# A minibinder against a pyridoxamine 5'-phosphate oxidase domain, one mutation at a time

Let's begin with the surface our binder covers: a patchwork of strands, helices and loops, where basic side chains sit among aromatic rings, prolines and glycines. It belongs to a pyridoxamine 5'-phosphate oxidase N-terminal domain-containing protein from the Terrabacteria group.

Here is the target: MAGQSPAIPAASEAGSVSVDPRAAELLSRTIIGQLGLIGLDGYPRVLPVWFEYRDGEVLIASQPNTYKGRALARNGNASLSVSTIERPYHIATVVGDATVERLPEPARIEFITAIAHRYLGDEGGSEYLVRWSKGGHPGDGELIRLRPRSVNFYLS

And here is our starting minibinder, 94 residues long: SLKELKNKIYKFILKAFYLIFKKNIKDPELSKEKLMDLVSERLDHETQFQSLKLEIISDKLAAIEIDGKIVRIDLEKETVKEITKEELEEDDKN

A model of the two together, with the target as the first chain:
């Protein structure tokens, strides 16, 4: 995961949160994240997401004007949980503040390409991107950026 | 451009989902605005890990498959309508 010359700029004010190396390692794996947010009706939601952990932040690409994007724009209080499936369960929990930013081309396609190949493998990612190129992701994109207030690691 | 066409189609995607899923939302006290929010949340869940099953047929016409059903997006008439597979095949020929 390279941050050099990125199409997605790093946040300049990322907090100096101390992060257990085991949590950072887990957040760098290819695991479906469970994104917690406050819904538009004020009740909590948990949404499974693909994400990238980069420079101490959680990055999630989103289509424009999605429920999660609109909810997070209204209330940025958010969390992310990741866990392994095999015992002992390794668990990382992020609690923090999310923003919704514009994600223009070419940064959008570069990010989506990397994410799709990482989560689906080379063949699966290519199939996903073929459908994406045929119109599966119309419109401008958005980036959800979760800035941690805390990152915790657990064994269970 | 293709980007402009995709942007036009995208404005109707939520309406297409609403057409398919509105019958499953049975709370009579919900405003249309809140119903659209619920449908939007469903759209988020259903497209989180897969691309939309969208076919661009022409600069005026697209089709999207939602829950096994086919919805025609007519950009000229600005309408969405559930259609049959036979109707889609006819659209594809023209």
């Amino acid at each position: 995961m390279a941050g050099q010359s990125p199409a997605i700029p790093a946040a300049s004010e990322a907090g100096s949160v101390s992060v257990d190396p085991r949590a950072a390692e887990l957040l760098s794996r290819t695991i479906i994240g469970q994104l917690g947010l406050i819904g538009l009706d004020g009740y909590p939601r948990v949404l499974p997401v693909w994400f990238e952990y980069r420079d101490g932040e959680v990055l999630i690409a989103s289509q424009p004007n999605t429920y999660k994007g609109r909810a997070l724009a209204r209330n940025g209080n958010a969390s992310l949980s990741v866990s392994t499936i095999e015992r002992p369960y390794h668990i990382a929990t992020v609690v923090g503040d999310a923003t919704v930013e514009r994600l223009p081309e070419p940064a959008r396609i570069e990010f989506i390409t990397a994410i799709a190949h990482r989560y689906l493998g080379d063949e699966g990612g290519s199939e996903y991107l073929v459908r994406w190129s045929k119109g599966g992701h119309p419109g401008d994109g958005e980036l959800i950026r979760l800035r941690p207030r805390s990152v915790n690691f657990y064994l269970s | 451009s293709l980007k402009e066409l995709k942007n036009k189609i995208y404005k109707f995607i939520l309406k297409a989902f609403y057409l398919i899923f509105k019958k499953n939302i049975k709370d009579p006290e919900l405003s249309k605005e809140k119903l659209m929010d619920l449908v939007s949340e469903r759209l988020d869940h259903e497209t989180q890990f897969q691309s939309l099953k969208l076919e661009i047929i022409s600069d005026k016409l697209a089709a999207i498959e939602i829950d096994g059903k086919i919805v025609r997006i007519d950009l000229e008439k600005e309408t969405v309508k559930e259609i049959t597979k036979e109707e889609l095949e006819e659209d594809d020929k023209n």

The binder's first helix lies against the target loops around P64 and P138. Its second helix runs past the target's R45, Y67, K68 and R70, and the following loop reaches toward the target's W50 and Y128.

All the structures are computed, and so is every verdict on binding; nothing here is measured. Each variant adds one mutation to the best design so far, which we call the incumbent.

## D37I

Here is the binder carrying D37I, which is predicted to bind far more weakly than the incumbent. In the second helix, D37 forms a salt bridge with the target's R70 and rests against its L40. Isoleucine offers arginine neither a charge nor a hydrogen bond, a plausible cause of the loss. But the variant cannot be placed reliably on the target, so its contacts are unknown. We keep the aspartate.

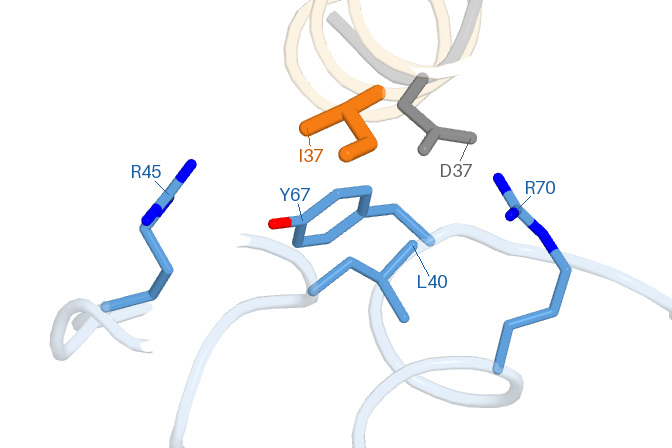
D37I laid onto the earlier design's pose, with the old side chain gray, the new one orange, and target residues L40, R45, Y67 and R70 blue. Each close-up shows one of several predicted models, with close polar atoms joined by dashes; the description keeps to bonds found in a majority of the models.

## Y10M

Y10M brings a large loss in predicted affinity. This first-helix tyrosine lies against the target's Q63, P64 and P138, hydrogen bonding to Q63 and the backbone of P64. Methionine has neither a ring nor a good hydrogen-bonding group, which may matter, though we have no trustworthy complex to inspect. The starting design stays.

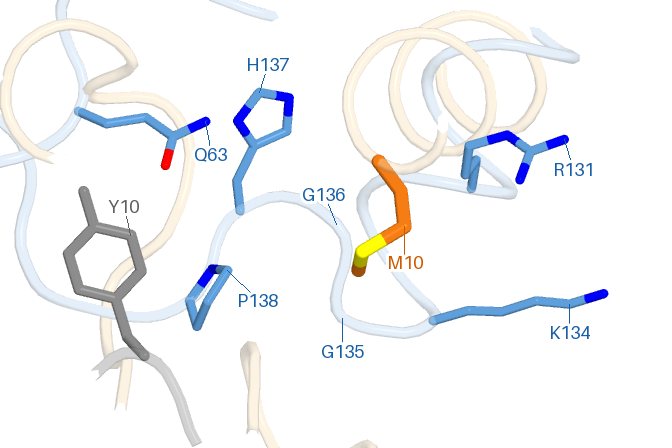
Y10M laid onto the earlier design's pose, with target residues including Q63, H137 and P138.

## N7T

Against the target, the N7T form is expected to perform on a par with the incumbent. N7, in the first helix, hydrogen bonds to the backbone of the target's G139. Threonine makes no lasting contact, and the binder's Y10 also loses its bond to the target's P64 backbone. Those bonds appear dispensable here, but a tie leaves the incumbent in place.

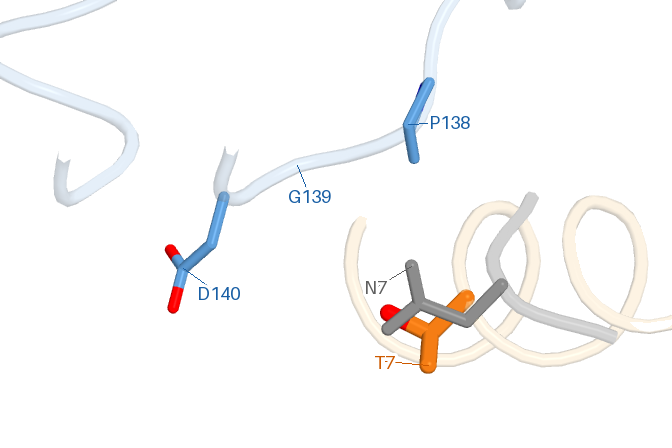
N7T with target residues P138, G139 and D140.

## L43M

Against the incumbent, the L43M variant wins on predicted affinity. Neither side chain at this second-helix position keeps in contact with the target. Next door, the binder's D44 actually loses its packing against the target's T66 and its salt bridge to K68. The contacts therefore don't explain the gain. We carry L43M forward.

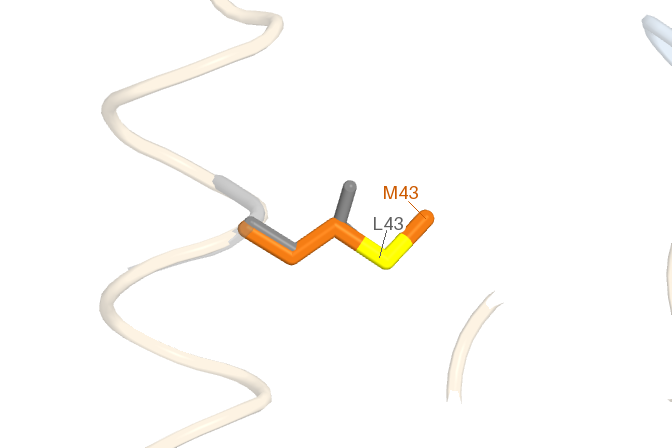
L43M, with no target residue near enough to be drawn.

## S51P

Our model suggests that S51P enhances recognition of the target. In the loop after the second helix, serine hydrogen bonds to the backbone of the target's Y128 and touches Y128, R131, W132 and H137. Proline gives up that bond and, in this structure, the H137 contact, while keeping the rest. Meanwhile, the binder's D44 regains its salt bridge to the target's K68 and its packing on T66 and K68, but loses a bond to the Y67 backbone.

Why might this trade pay? Proline restricts the backbone and presents a compact nonpolar ring, so it may steady the loop against its aromatic neighbours. S51P joins L43M in the incumbent.

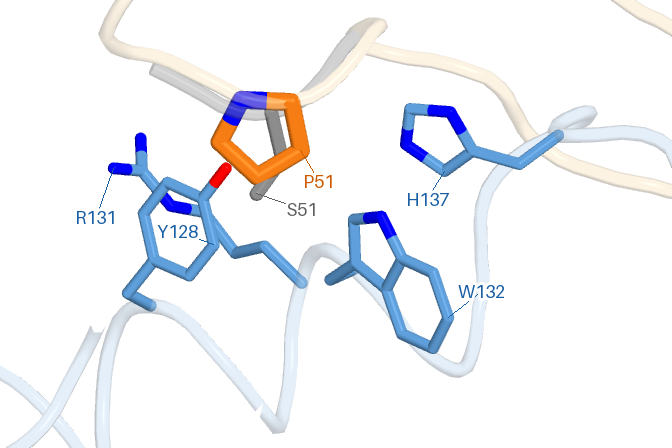
S51P with target residues Y128, R131, W132 and H137.

## K6E

Next is the binder carrying K6E, which matches the incumbent in predicted binding. From the first helix, lysine bonds to the backbone of the target's S133 and leans on H137; glutamate touches G135 instead. The binder's K3 gains a salt bridge to target E105, while its T47 and L52 lose contact with target Q63 and H137, respectively. These shifts may cancel out. We retain lysine.

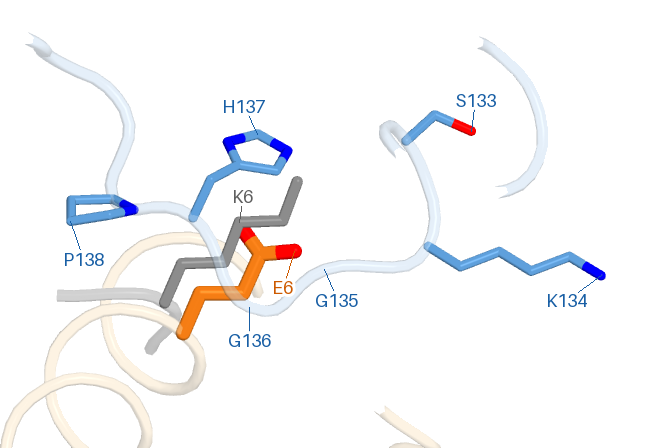
K6E with the target stretch from S133 to P138.

## N7M

With N7M, the result is parity in predicted affinity. In the current incumbent, this first-helix asparagine only grazes the target's P138 and G139. Methionine settles against P138, to no evident benefit. Together with N7T, this suggests a tolerant position, and we leave it alone.

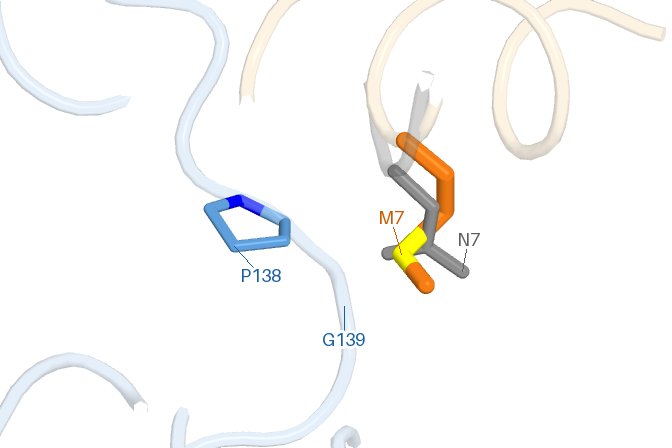
N7M with target residues P138 and G139.

## Y10F

The Y10F form is computed to bind about as well as the incumbent. Phenylalanine lacks the hydroxyl and loses the hydrogen bonds to the target's Q63 and P64, while its ring rests on P64 and H137. The binder's T47 and Q48 also let go of target Q63 and P48, respectively. With a ring present, the hydroxyl seems optional. The incumbent keeps tyrosine.

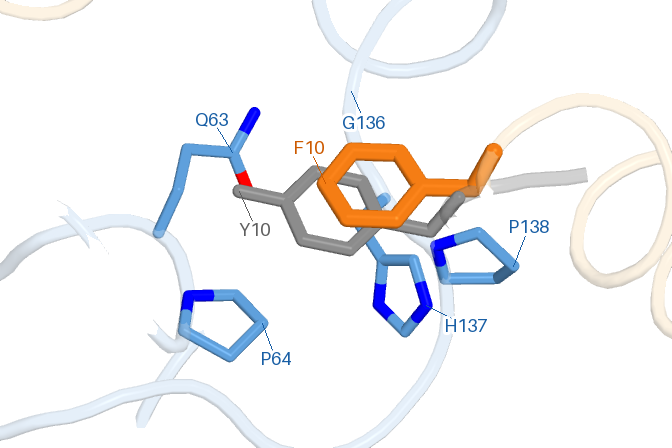
Y10F with target residues including Q63, P64, H137 and P138.

## D37V

Compared with the incumbent, D37V loses on predicted affinity. Valine touches the target's Y67 in place of L40, and the salt bridge to R70 is gone. So are the hydrogen bonds from binder K6 to target S133 and from binder T47 to target Q63. As with isoleucine, the likely problem is a branched, nonpolar side chain facing an arginine. We set it aside.

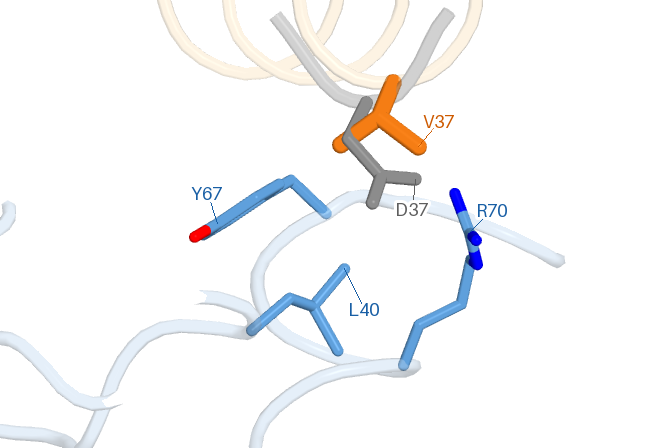
D37V with target residues L40, Y67 and R70.

## Y10Q

Our model suggests that Y10Q leaves recognition essentially unchanged. Glutamine still lies against the target's P64 and P138, but hydrogen bonds to the backbones of P138 and D140 in place of Q63 and P64. The binder's K6 trades its bond to target S133 for a salt bridge to E105, and binder T47 loses its bond to target Q63.

So position 10 may manage with either a ring or hydrogen bonds, and methionine is poorly equipped on both counts. Bear in mind, though, that Y10M sits in an earlier background. Tyrosine stays.

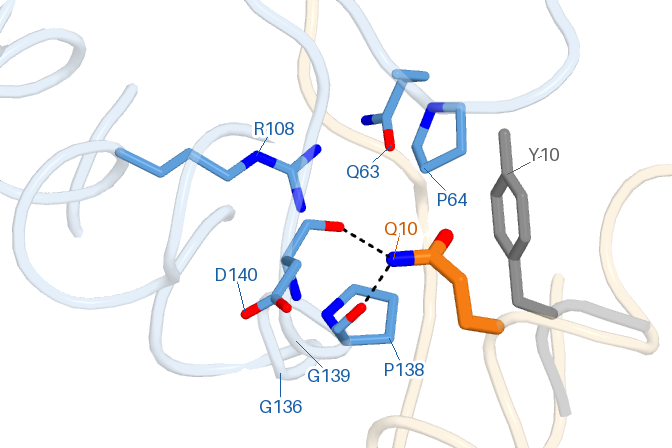
Y10Q with target residues including Q63, P64, P138 and D140.

## L35Q

Now take the binder carrying L35Q, which outperforms the incumbent in predicted binding. Neither leucine nor glutamine at this second-helix position steadily touches the target, and the only other change is a lost hydrogen bond from binder T47 to target Q63. The interface offers no explanation. L35Q goes forward alongside L43M and S51P.

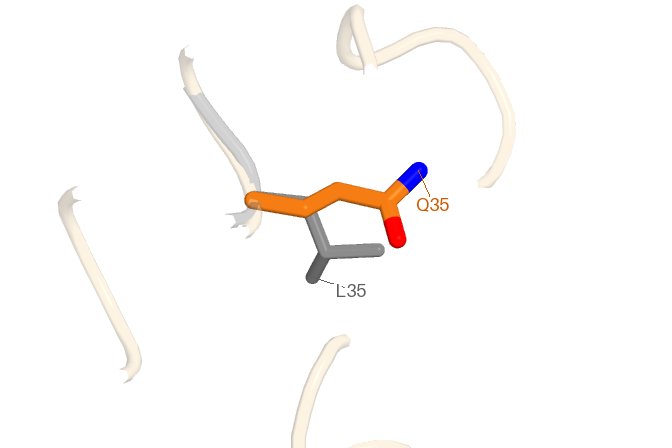
L35Q, with no target residue close enough to appear.

## D37N

For D37N, predicted affinity holds level. Asparagine keeps aspartate's contact with the target's L40 and replaces the R70 salt bridge with a hydrogen bond. Set beside isoleucine and valine, this suggests that R70 needs a polar partner but not necessarily a charged one. We continue with aspartate.

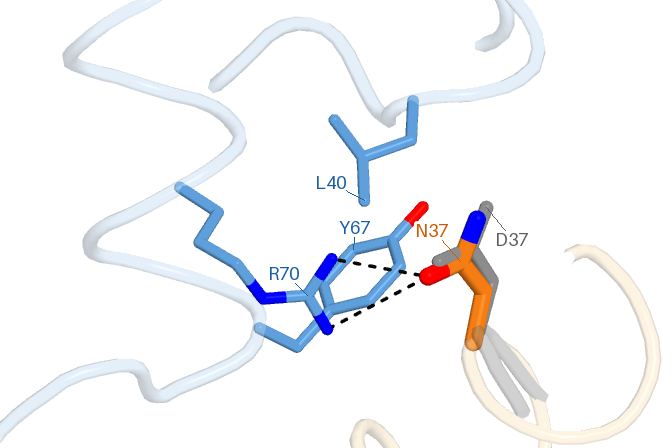
D37N with target residues L40, Y67 and R70.

## P51L

Against the target, the P51L form is predicted to do worse than the incumbent. Proline here contacts the target's Y128, R131, W132 and H137, and leucine keeps all but H137. Further along the binder, L52 loses both its packing and its backbone hydrogen bond to target H137, and L54 comes away from target G135. Since proline beats both serine and leucine, its advantage probably lies in shaping the loop more than in being nonpolar. Proline remains.

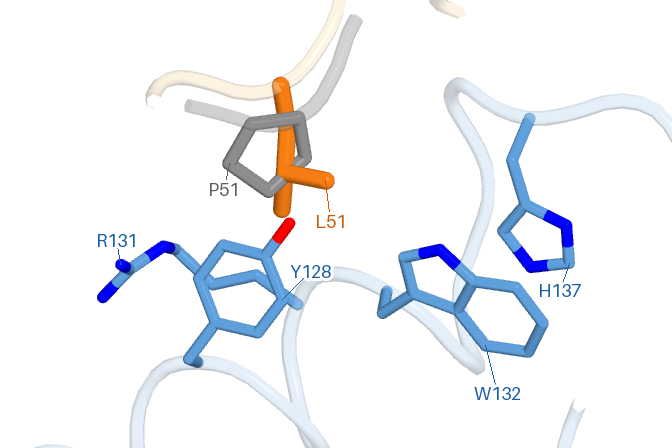
P51L with target residues Y128, R131, W132 and H137.

## E41D

The E41D variant ties with the incumbent on computed affinity. This second-helix glutamate forms a salt bridge with the target's R45 and lies against both R45 and Y67. Aspartate, one carbon shorter, loses the packing against R45 but preserves the bridge and the Y67 contact. Either acid appears to reach, and we keep glutamate.

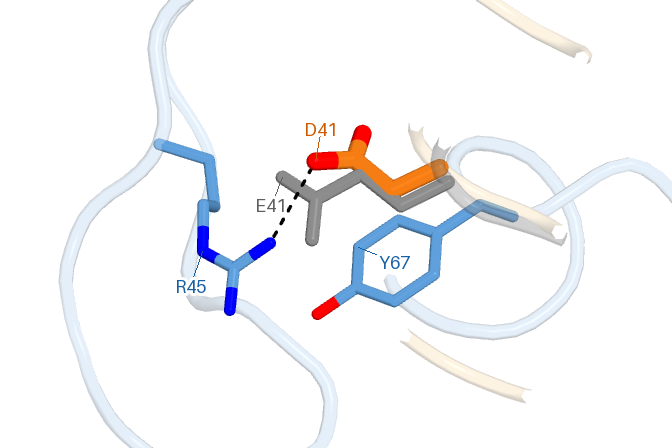
E41D with target residues R45 and Y67.

## Q50L

Our model suggests that Q50L has no appreciable effect on recognition. Glutamine and leucine at this loop position both merely brush the target's Y128, so added hydrophobicity probably has little to work on. The binder's D44 and L54 lose their packing against target T66 and G136, respectively, without apparent cost. The incumbent stands.

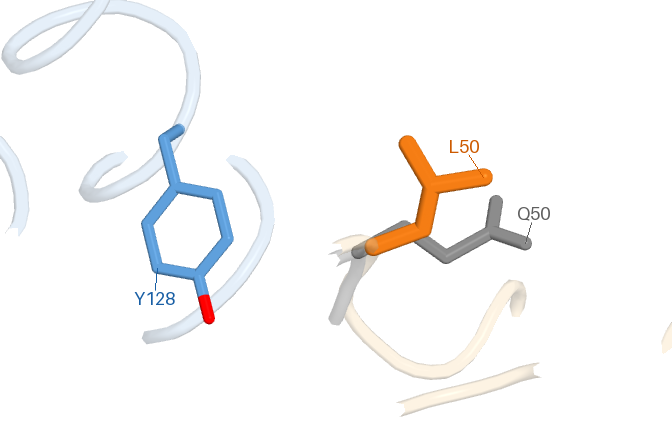
Q50L with target residue Y128.

## L35Q, L43M and S51P together

The best design overall carries these three mutations, and its predicted binding is far better than that of the start.

Here is its sequence: SLKELKNKIYKFILKAFYLIFKKNIKDPELSKEKQMDLVSERMDHETQFQPLKLEIISDKLAAIEIDGKIVRIDLEKETVKEITKEELEEDDKN

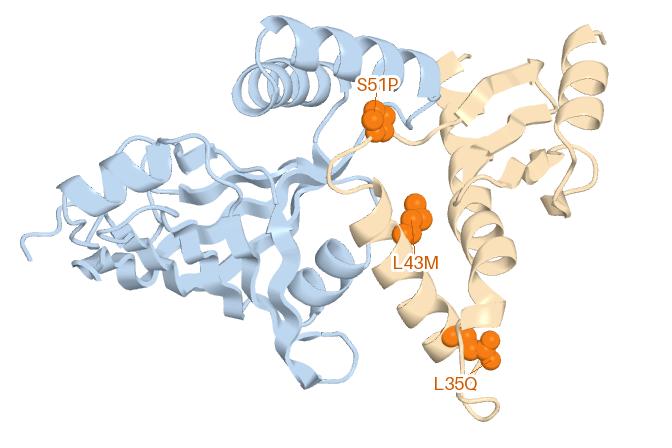
The whole final complex, with the target pale blue, the binder pale orange, and the side chains changed by L35Q, L43M and S51P as orange spheres.

So what does this target want? In the confidently modelled final interface, the binder's second helix presents acids to basic target residues: D37 to R70, E41 to R45 and D44 to K68. The binder's F49 nestles against the target's I32, P48, V49 and W50. No variant changes D44 or F49, so their roles rest on the structure alone.

Along the binder, the predictions favor aspartate or asparagine at 37, either acid at 41, and proline at 51, where the loop meets the target's Y128, W132 and H137. At 10 they accept tyrosine, phenylalanine or glutamine. They also favor glutamine at 35 and methionine at 43, for reasons the contacts don't reveal, while positions 6, 7 and 50 tolerate the changes tried. What they advise against is isoleucine or valine at 37, methionine at 10, and giving up the proline at 51 for leucine or serine.